# Side-chain edits in a helical minibinder against a DUF2508 domain-containing protein

The binder covers a largely helical face of its target, a DUF2508 domain-containing protein from Eubacteriaceae. Aromatic and aliphatic side chains lie exposed on this face, interspersed with lysines and glutamates. The binder has 67 residues and lays two helices across it.

Target sequence: MKMTEYIQESNGIENRKKQWKEVLKTISKKTAEQLERERIRQEEKDFVQLINQAKEDWKNAQIYFEEVTDPDLIELAIYQMEAAKVFYMYLLKEAKRKGISA

Starting binder sequence: MKKEELIAIFKSVMGILDAVLDIYGGAIQDPDTSPEDIDKLEDEFEDSAKPFDRMIAEAIELLRSSS

Co-folded model of the target and the binder:
Amino acid sequence: MKMTEYIQESNGIENRKKQWKEVLKTISKKTAEQLERERIRQEEKDFVQLINQAKEDWKNAQIYFEEVTDPDLIELAIYQMEAAKVFYMYLLKEAKRKGISA
Amino acid sequence: MKKEELIAIFKSVMGILDAVLDIYGGAIQDPDTSPEDIDKLEDEFEDSAKPFDRMIAEAIELLRSSS
């Protein structure tokens, strides 16, 4: 192998290392972007489930009010219905602010 | 007012509010719903909540005044 051919091969190897570093950087950026999108999607799913739970809690508070007989618990049941409604309404408004729509 | 009558009134008011909240919640989650339509539904949802809040206040007053 002539000296000039060895230098040219060394330069070609160094250029290929630079190309591979750029490819690896691009792959890492795309992977981080994909993980971030998955994190956001999971957070949106968790928030939707919180809304659905709050809706069920509101309906269950109505059922409790219908079934309660102790006068001291009737007033508690009424306050629980109001609190459940307020929280459910709050979560729906929060979903609007966050833009949680598909 | 008796508890049974109070329950019937609450069921009517809660039924309306529940339907409005379902529509509003669905509209927020629907990408085809315009922001203007969401704002209109929010106004309707606030208006539907007023009778429920008023009934809560009246029910508590009746329970306390009956002692």
């Amino acid at each position: 192998m002539k000296m000039t051919e060895y230098i040219q091969e060394s330069n070609g190897i160094e250029n290929r290392k630079k190309q591979w570093k750029e490819v690896l950087k691009t792959i890492s950026k795309k992977t981080a972007e994909q993980l971030e999108r998955e994190r956001i999607r999971q957070e949106e799913k968790d928030f939707v489930q919180l809304i659905n739970q709050a809706k069920e809690d509101w309906k269950n508070a109505q059922i409790y009010f219908e079934e309660v007989t102790d006068p001291d618990l009737i007033e508690l049941a009424i306050y629980q219905m109001e609190a459940a409604k307020v929280f459910y309404m709050y979560l729906l408004k929060e979903a609007k602010r966050k833009g949680i729509s598909a | 007012m008796k508890k049974e009558e109070l329950i019937a009134i609450f069921k009517s008011v809660m039924g309306i509010l529940d339907a409005v909240l379902d529509i509003y919640g669905g509209a927020i989650q629907d990408p085809d719903t315009s922001p203007e339509d969401i704002d209109k539904l929010e106004d309707e949802f606030e208006d539907s909540a007023k009778p429920f809040d008023r009934m809560i206040a009246e029910a508590i007053e009746l329970l306390r005044s009956s002692s």

Initially, binder helix 1 reaches from target F65 past W58 to L92, while helix 2 runs back from target K96 past M89 and K85 to I78 and I74. All structures and binding outcomes described here are computed, not measured. Each round edits the parent, the best design so far, and is compared with it.

## 1. K11N/Y24M

Together, K11N and Y24M are predicted to destabilize the complex severely. In the parent, these helix 1 residues lie against target E66 and L92, respectively. The variant trades a long cation for a short amide and a ring for a flexible chain. No reliable pose emerges, and neither edit can be blamed individually.

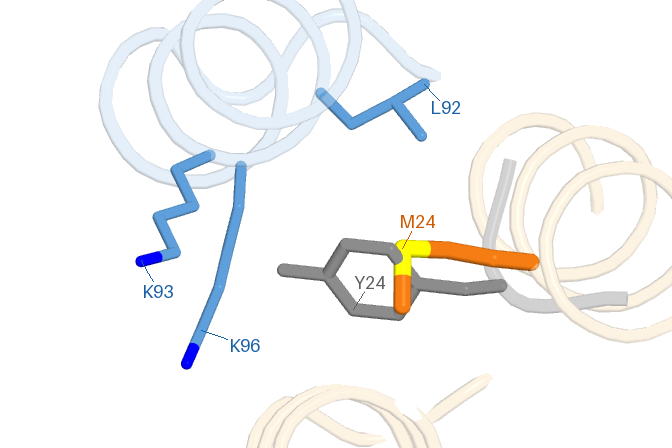
Y24M overlaid on the parent's pose near target L92, K93 and K96, with the old side chain gray, the new one orange and target residues blue. Only one of the repeated predictions is pictured each time, with dashes for its possible hydrogen bonds; the text counts only contacts that most of the models share.

## 2. D53E

D53E lowers computed binding. On helix 2, D53 forms a salt bridge with target K85 while sitting near the like-charged E82. Glutamate keeps the charge but extends it, perhaps upsetting this balance, although the variant's pose is too uncertain to tell.

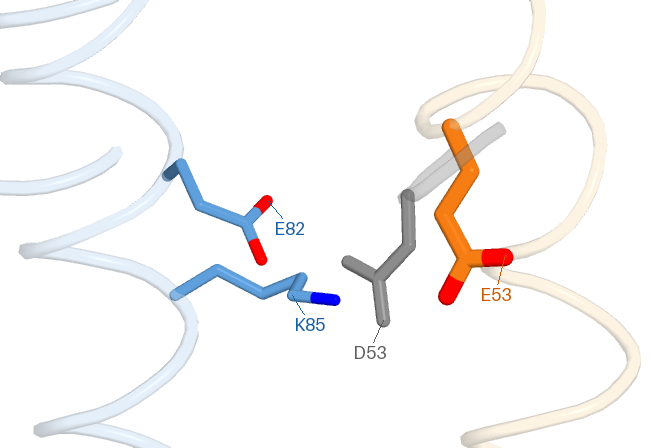
D53E beside target E82 and K85.

## 3. Y24F/E42A

With Y24F/E42A, predicted affinity is lower. The pair removes the hydroxyl from the ring against target L92, along with the helix 2 carboxylate that pairs with target K96. Either loss could matter, and the model settles on no dependable arrangement.

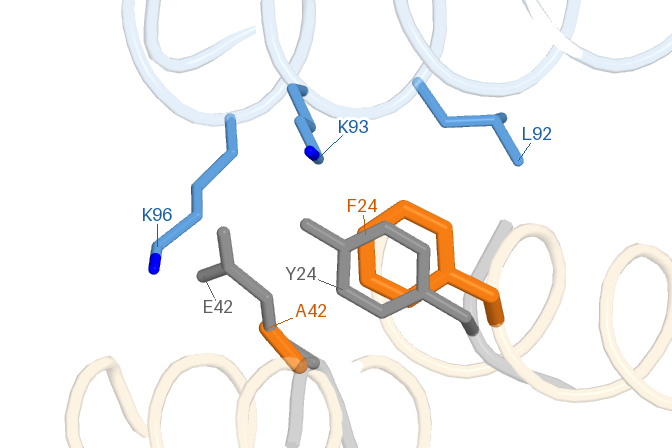
Y24F/E42A superimposed on the parent's pose, with target L92, K93 and K96.

## 4. Y24N

Y24N alone ranks lower. A small polar amide probably cannot cover target L92 as tyrosine does, though the new contacts are unresolved. The unaccompanied edit shows that the prediction is sensitive to position 24 itself.

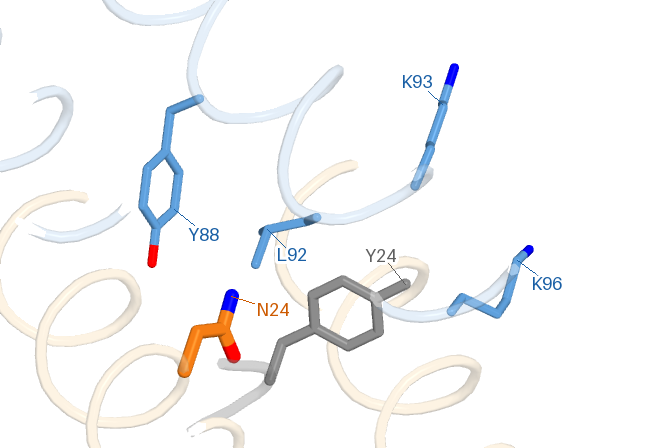
Y24N among target Y88, L92, K93 and K96.

## 5. F10Y/A49E

Computed binding goes down with F10Y/A49E. In the parent, F10 on helix 1 rests on target F65, and A49 on helix 2 rests on target M89. Both edits bring polar groups to nonpolar contacts, a plausible cost, but their effects cannot be separated and the pose is uncertain.

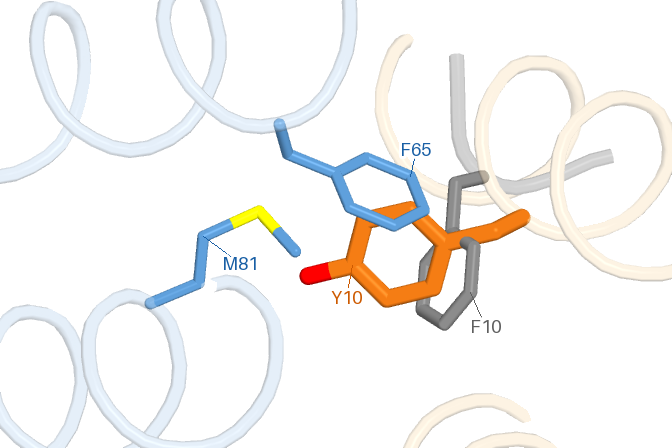
F10Y near target F65 and M81.

## 6. F52E

F52E ranks far lower. The helix 2 phenylalanine lies against target K85, whose long hydrocarbon stem suits a ring. Glutamate could in principle pair with that lysine, yet no credible pose results, suggesting that nonpolar bulk matters more here than opposite charge.

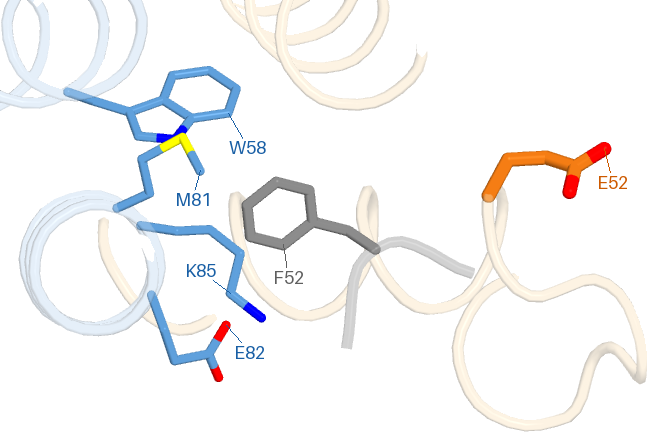
F52E placed on the parent's pose among target W58, M81, E82 and K85.

## 7. L21D

L21D is predicted to destabilize the complex. From helix 1, L21 nestles against target Y88, M89 and L92. Aspartate would bring a charge into this hydrophobic patch and is also a poorer helix former. Both explanations are inferences, since the variant cannot be placed reliably.

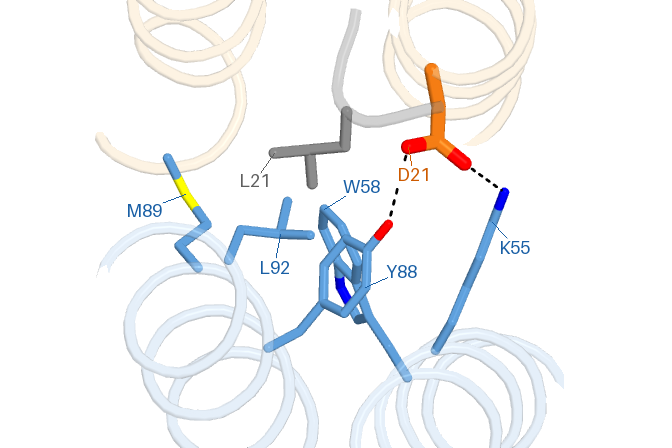
L21D with target K55, W58, Y88, M89 and L92.

## 8. K11Y

Predicted affinity falls with K11Y. The parent's lysine lies alongside target E66, where a flexible polar chain may fit more easily than a rigid ring. The variant has no well-defined pose to test this idea. The starting design remains the parent.

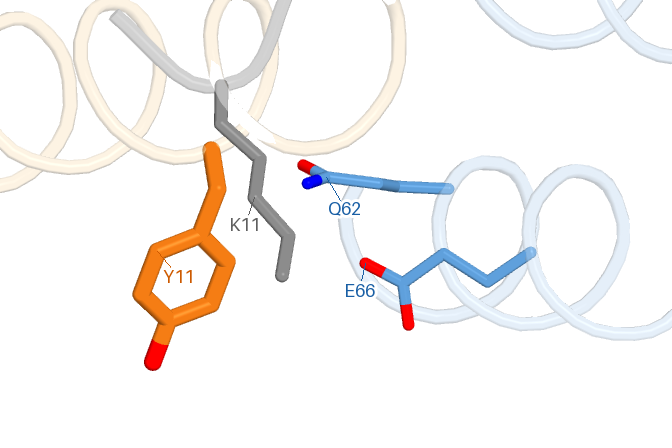
K11Y near target Q62 and E66.

## 9. F45Y

F45Y is predicted to stabilize the complex. On helix 2, phenylalanine contacts target M89 and K93, whereas tyrosine retains only M89. Elsewhere, binder D18 gains a hydrogen bond to target Q62 and binder M14 reaches target F65, while binder L21 loses target M89 and L92.

The new hydroxyl has no evident partner, so local contacts do not explain the gain, which may reflect a shift in how the binder sits. F45Y is carried forward.

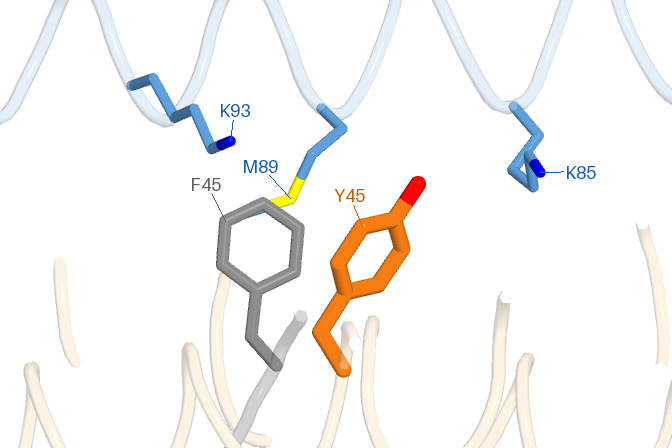
F45Y beside target K85, M89 and K93.

## 10. D18E/P31A

Computed binding drops sharply with D18E/P31A. On helix 1, D18 hydrogen-bonds to target W58 and Q62 and forms a salt bridge with K59. The longer glutamate keeps the bridge and leans on W58 but loses both hydrogen bonds. In the loop, P31 grazes target S101, whereas alanine makes no stable contact. Poorer polar geometry or a looser loop could each contribute.

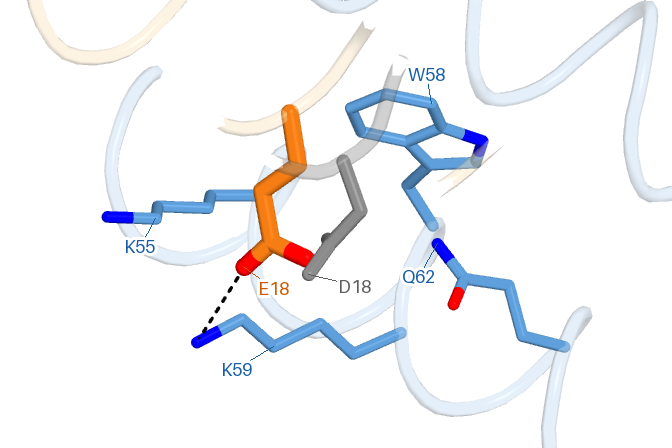
D18E among target K55, W58, K59 and Q62.

## 11. G25R/S65A

G25R/S65A ranks higher. Glycine 25, on helix 1, only brushes target Y88 and L92. Arginine hydrogen-bonds to target N52, Y88 and the backbone of A102, and lies against L92 and A102. Its long stem and polar tip suit this mixed surface.

Binder position 65, on helix 2, has no lasting target contact before or after. The contacts point toward arginine, but alanine could help by favoring the helix, and neither edit is isolated. Both enter the parent.

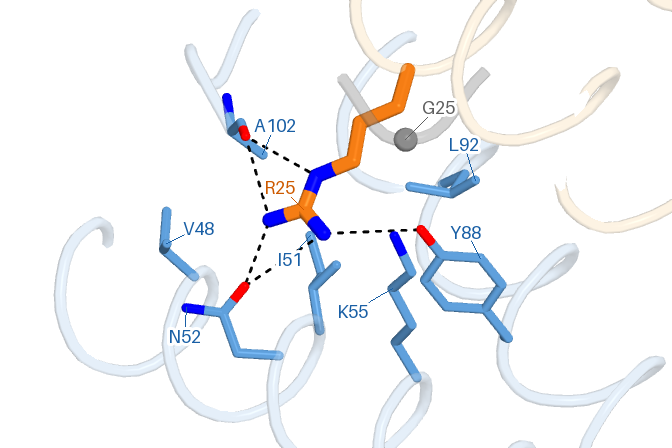
G25R with target V48, I51, N52, K55, Y88, L92 and A102.

## 12. A49D

A49D is predicted to destabilize the complex strongly. In this parent, the helix 2 alanine just reaches target K85. Aspartate yields no trustworthy pose despite that nearby positive charge. As with the earlier glutamate here, there may be too little room or water for a carboxylate.

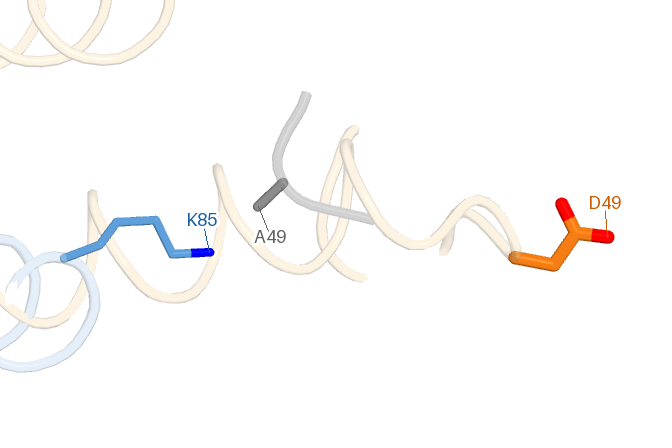
A49D overlaid on the parent's pose beside target K85.

## 13. K11Q

K11Q leaves predicted affinity essentially unchanged. Glutamine turns a marginal contact with target E66 into a hydrogen bond, while binder K3, L6 and F10 each lose a packing contact and K3 gains contacts with target F65. Position 11 evidently needs no positive charge, and a long, flexible polar chain may suffice. The parent keeps lysine.

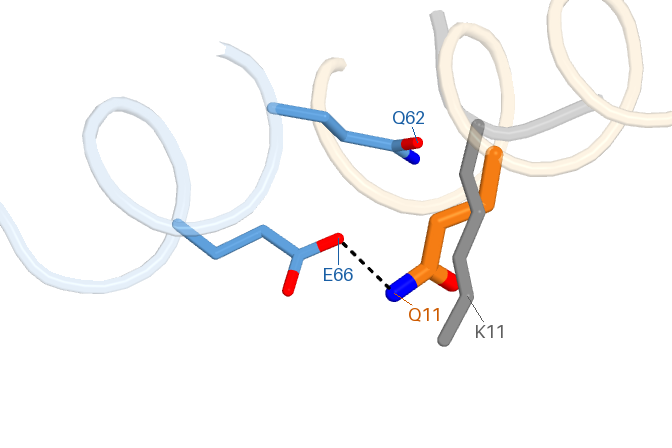
K11Q near target Q62 and E66.

## 14. L6I

L6I ranks about level with the parent. Leucine on helix 1 touches target F65, whereas isoleucine makes no persistent contact, and neighboring binder I7 loses target E66. These contacts appear to contribute little. The edit is not retained.

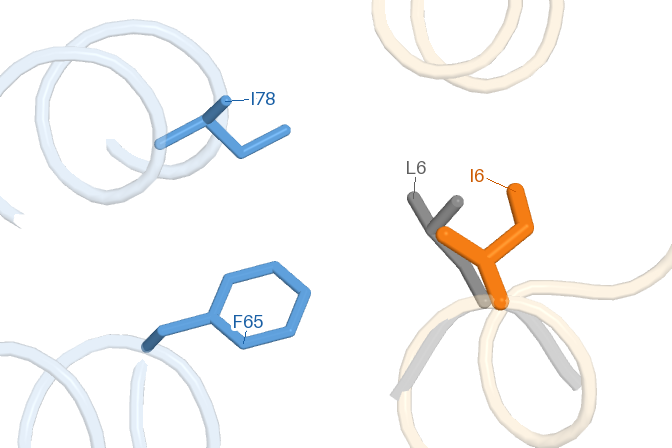
L6I near target F65 and I78.

## 15. A59E

With A59E, predicted affinity is much lower. The helix 2 alanine lightly touches target I78, but glutamate finds no steady partner, and binder F52 loses its contact with target K85. A charge beside this nonpolar patch may disturb the helix's seating, though the contact changes are modest for so large a decline.

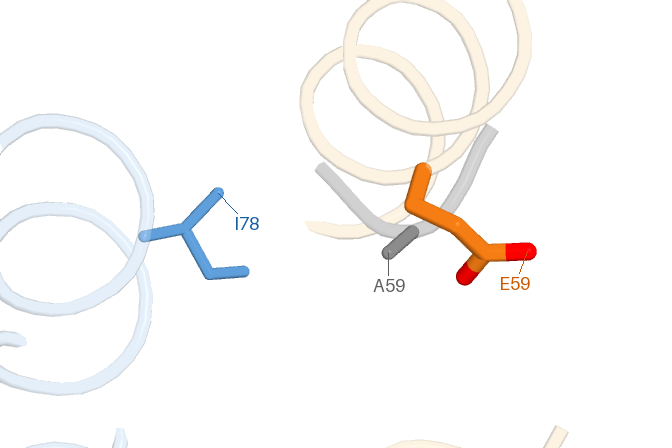
A59E beside target I78.

## 16. I60E

I60E reduces computed binding. Isoleucine on helix 2 lies against target E75 and Y79. Glutamate gains a hydrogen bond to Y79 but brings its charge close to E75. Salt bridges from binder R64 to target E75 and from binder D53 to target K85 disappear. Repulsion and lost pairing probably outweigh the new bond.

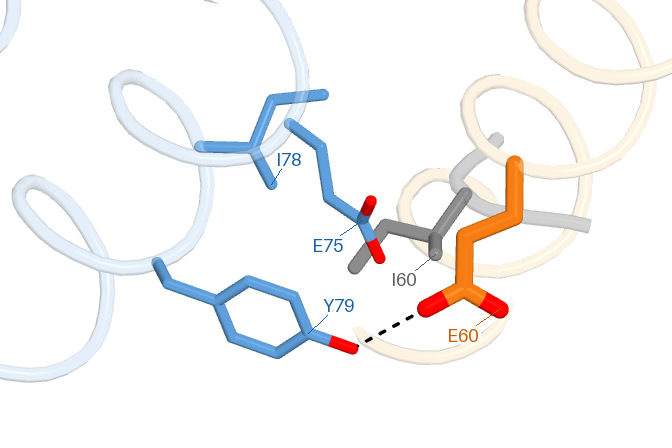
I60E with target E75, I78 and Y79.

## 17. E42V/D53N

E42V/D53N ranks lower. Valine gives up the salt bridge to target K96 and merely skims M89. Asparagine removes the like-charge encounter with target E82 but also the bridge to K85. The loss of these helix 2 ion pairs is a likely cause, with each edit's share unknown.

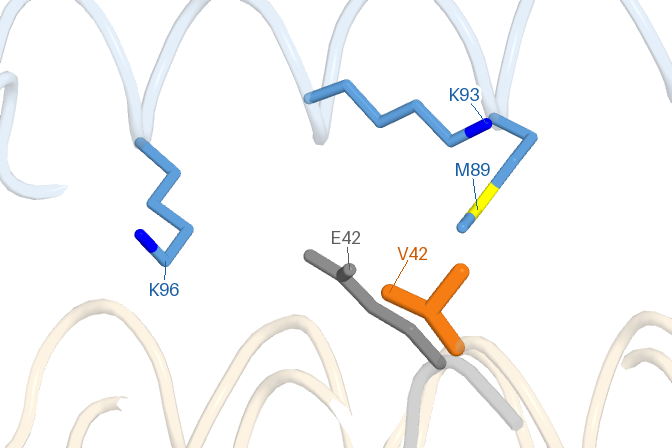
E42V near target M89, K93 and K96.

## 18. Q29S

Computed binding goes up with Q29S. At the end of helix 1, glutamine hydrogen-bonds to target S101 and rests against it. Serine keeps the packing but bonds instead to the backbone of target A102, which binder R25 also engages. A short side chain may hold the target's tail with less loss of flexibility. Q29S joins the parent.

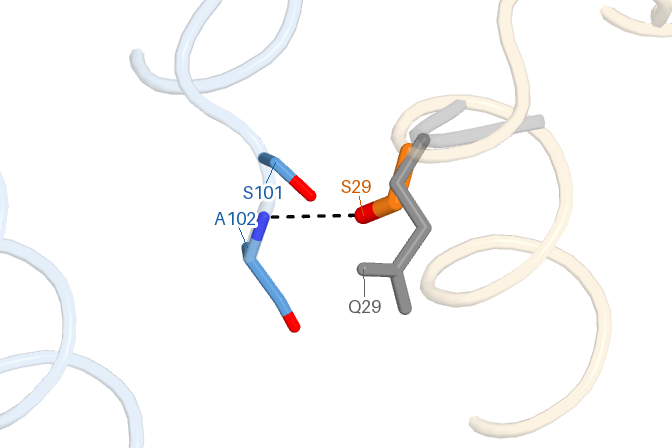
Q29S beside target S101 and A102.

## 19. A49D

Applied to the updated parent, A49D again ranks far lower. Alanine's slight contact with target K85 gives way to an unresolved pose. The repetition supports the inference that this position tolerates an acid poorly, and the edit is discarded.

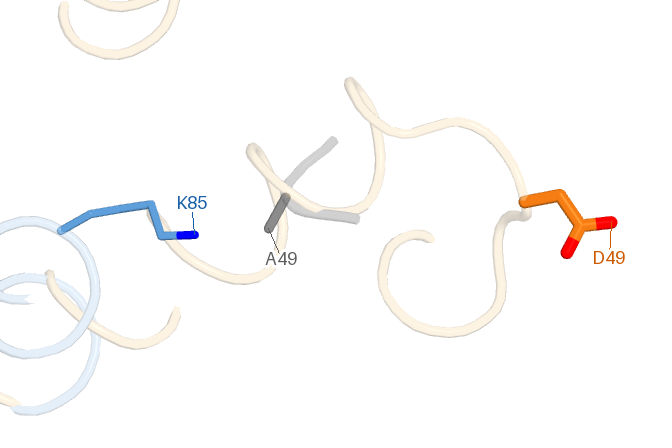
A49D superimposed on the parent's pose near target K85.

## The best design and what the target favors

The best design carries G25R/Q29S/F45Y/S65A. Its predicted affinity is far higher than that of the starting design, and its modelled interface is well defined.

Final binder sequence: MKKEELIAIFKSVMGILDAVLDIYRGAISDPDTSPEDIDKLEDEYEDSAKPFDRMIAEAIELLRASS

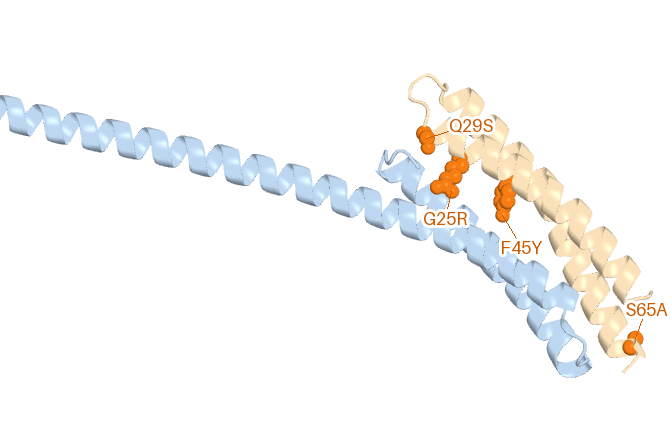
The final complex, with the target pale blue, the binder pale orange and side chains that differ from the start as orange spheres.

The predictions favor a hydrophobic core: binder L21 against target W58, Y88 and L92, Y24 against M89 and L92, F52 against K85, and I60 against E75, I78 and Y79. Tyrosine is preferred to phenylalanine at binder position 45, over target M89. Binder I7, F10, M14, L17 and I56 extend this packing, although none was edited alone.

Around the core, the favored design pairs binder D18 and D22 with target K55, E42 with K96, D53 with K85 and R64 with E75. At the target's tail, it offers a long arginine at position 25, tested only alongside S65A, and a short serine at 29, both bonding to the backbone of A102.

The predictions disfavor acids at binder positions 21, 49, 52, 59 and 60, even where a target lysine is close. Alanine is best kept at 49 and 59, and aspartate at 53 should not be lengthened. Asparagine at 24 and tyrosine at 11 also rank lower, whereas glutamine at 11 and isoleucine at 6 are tolerated without computed benefit.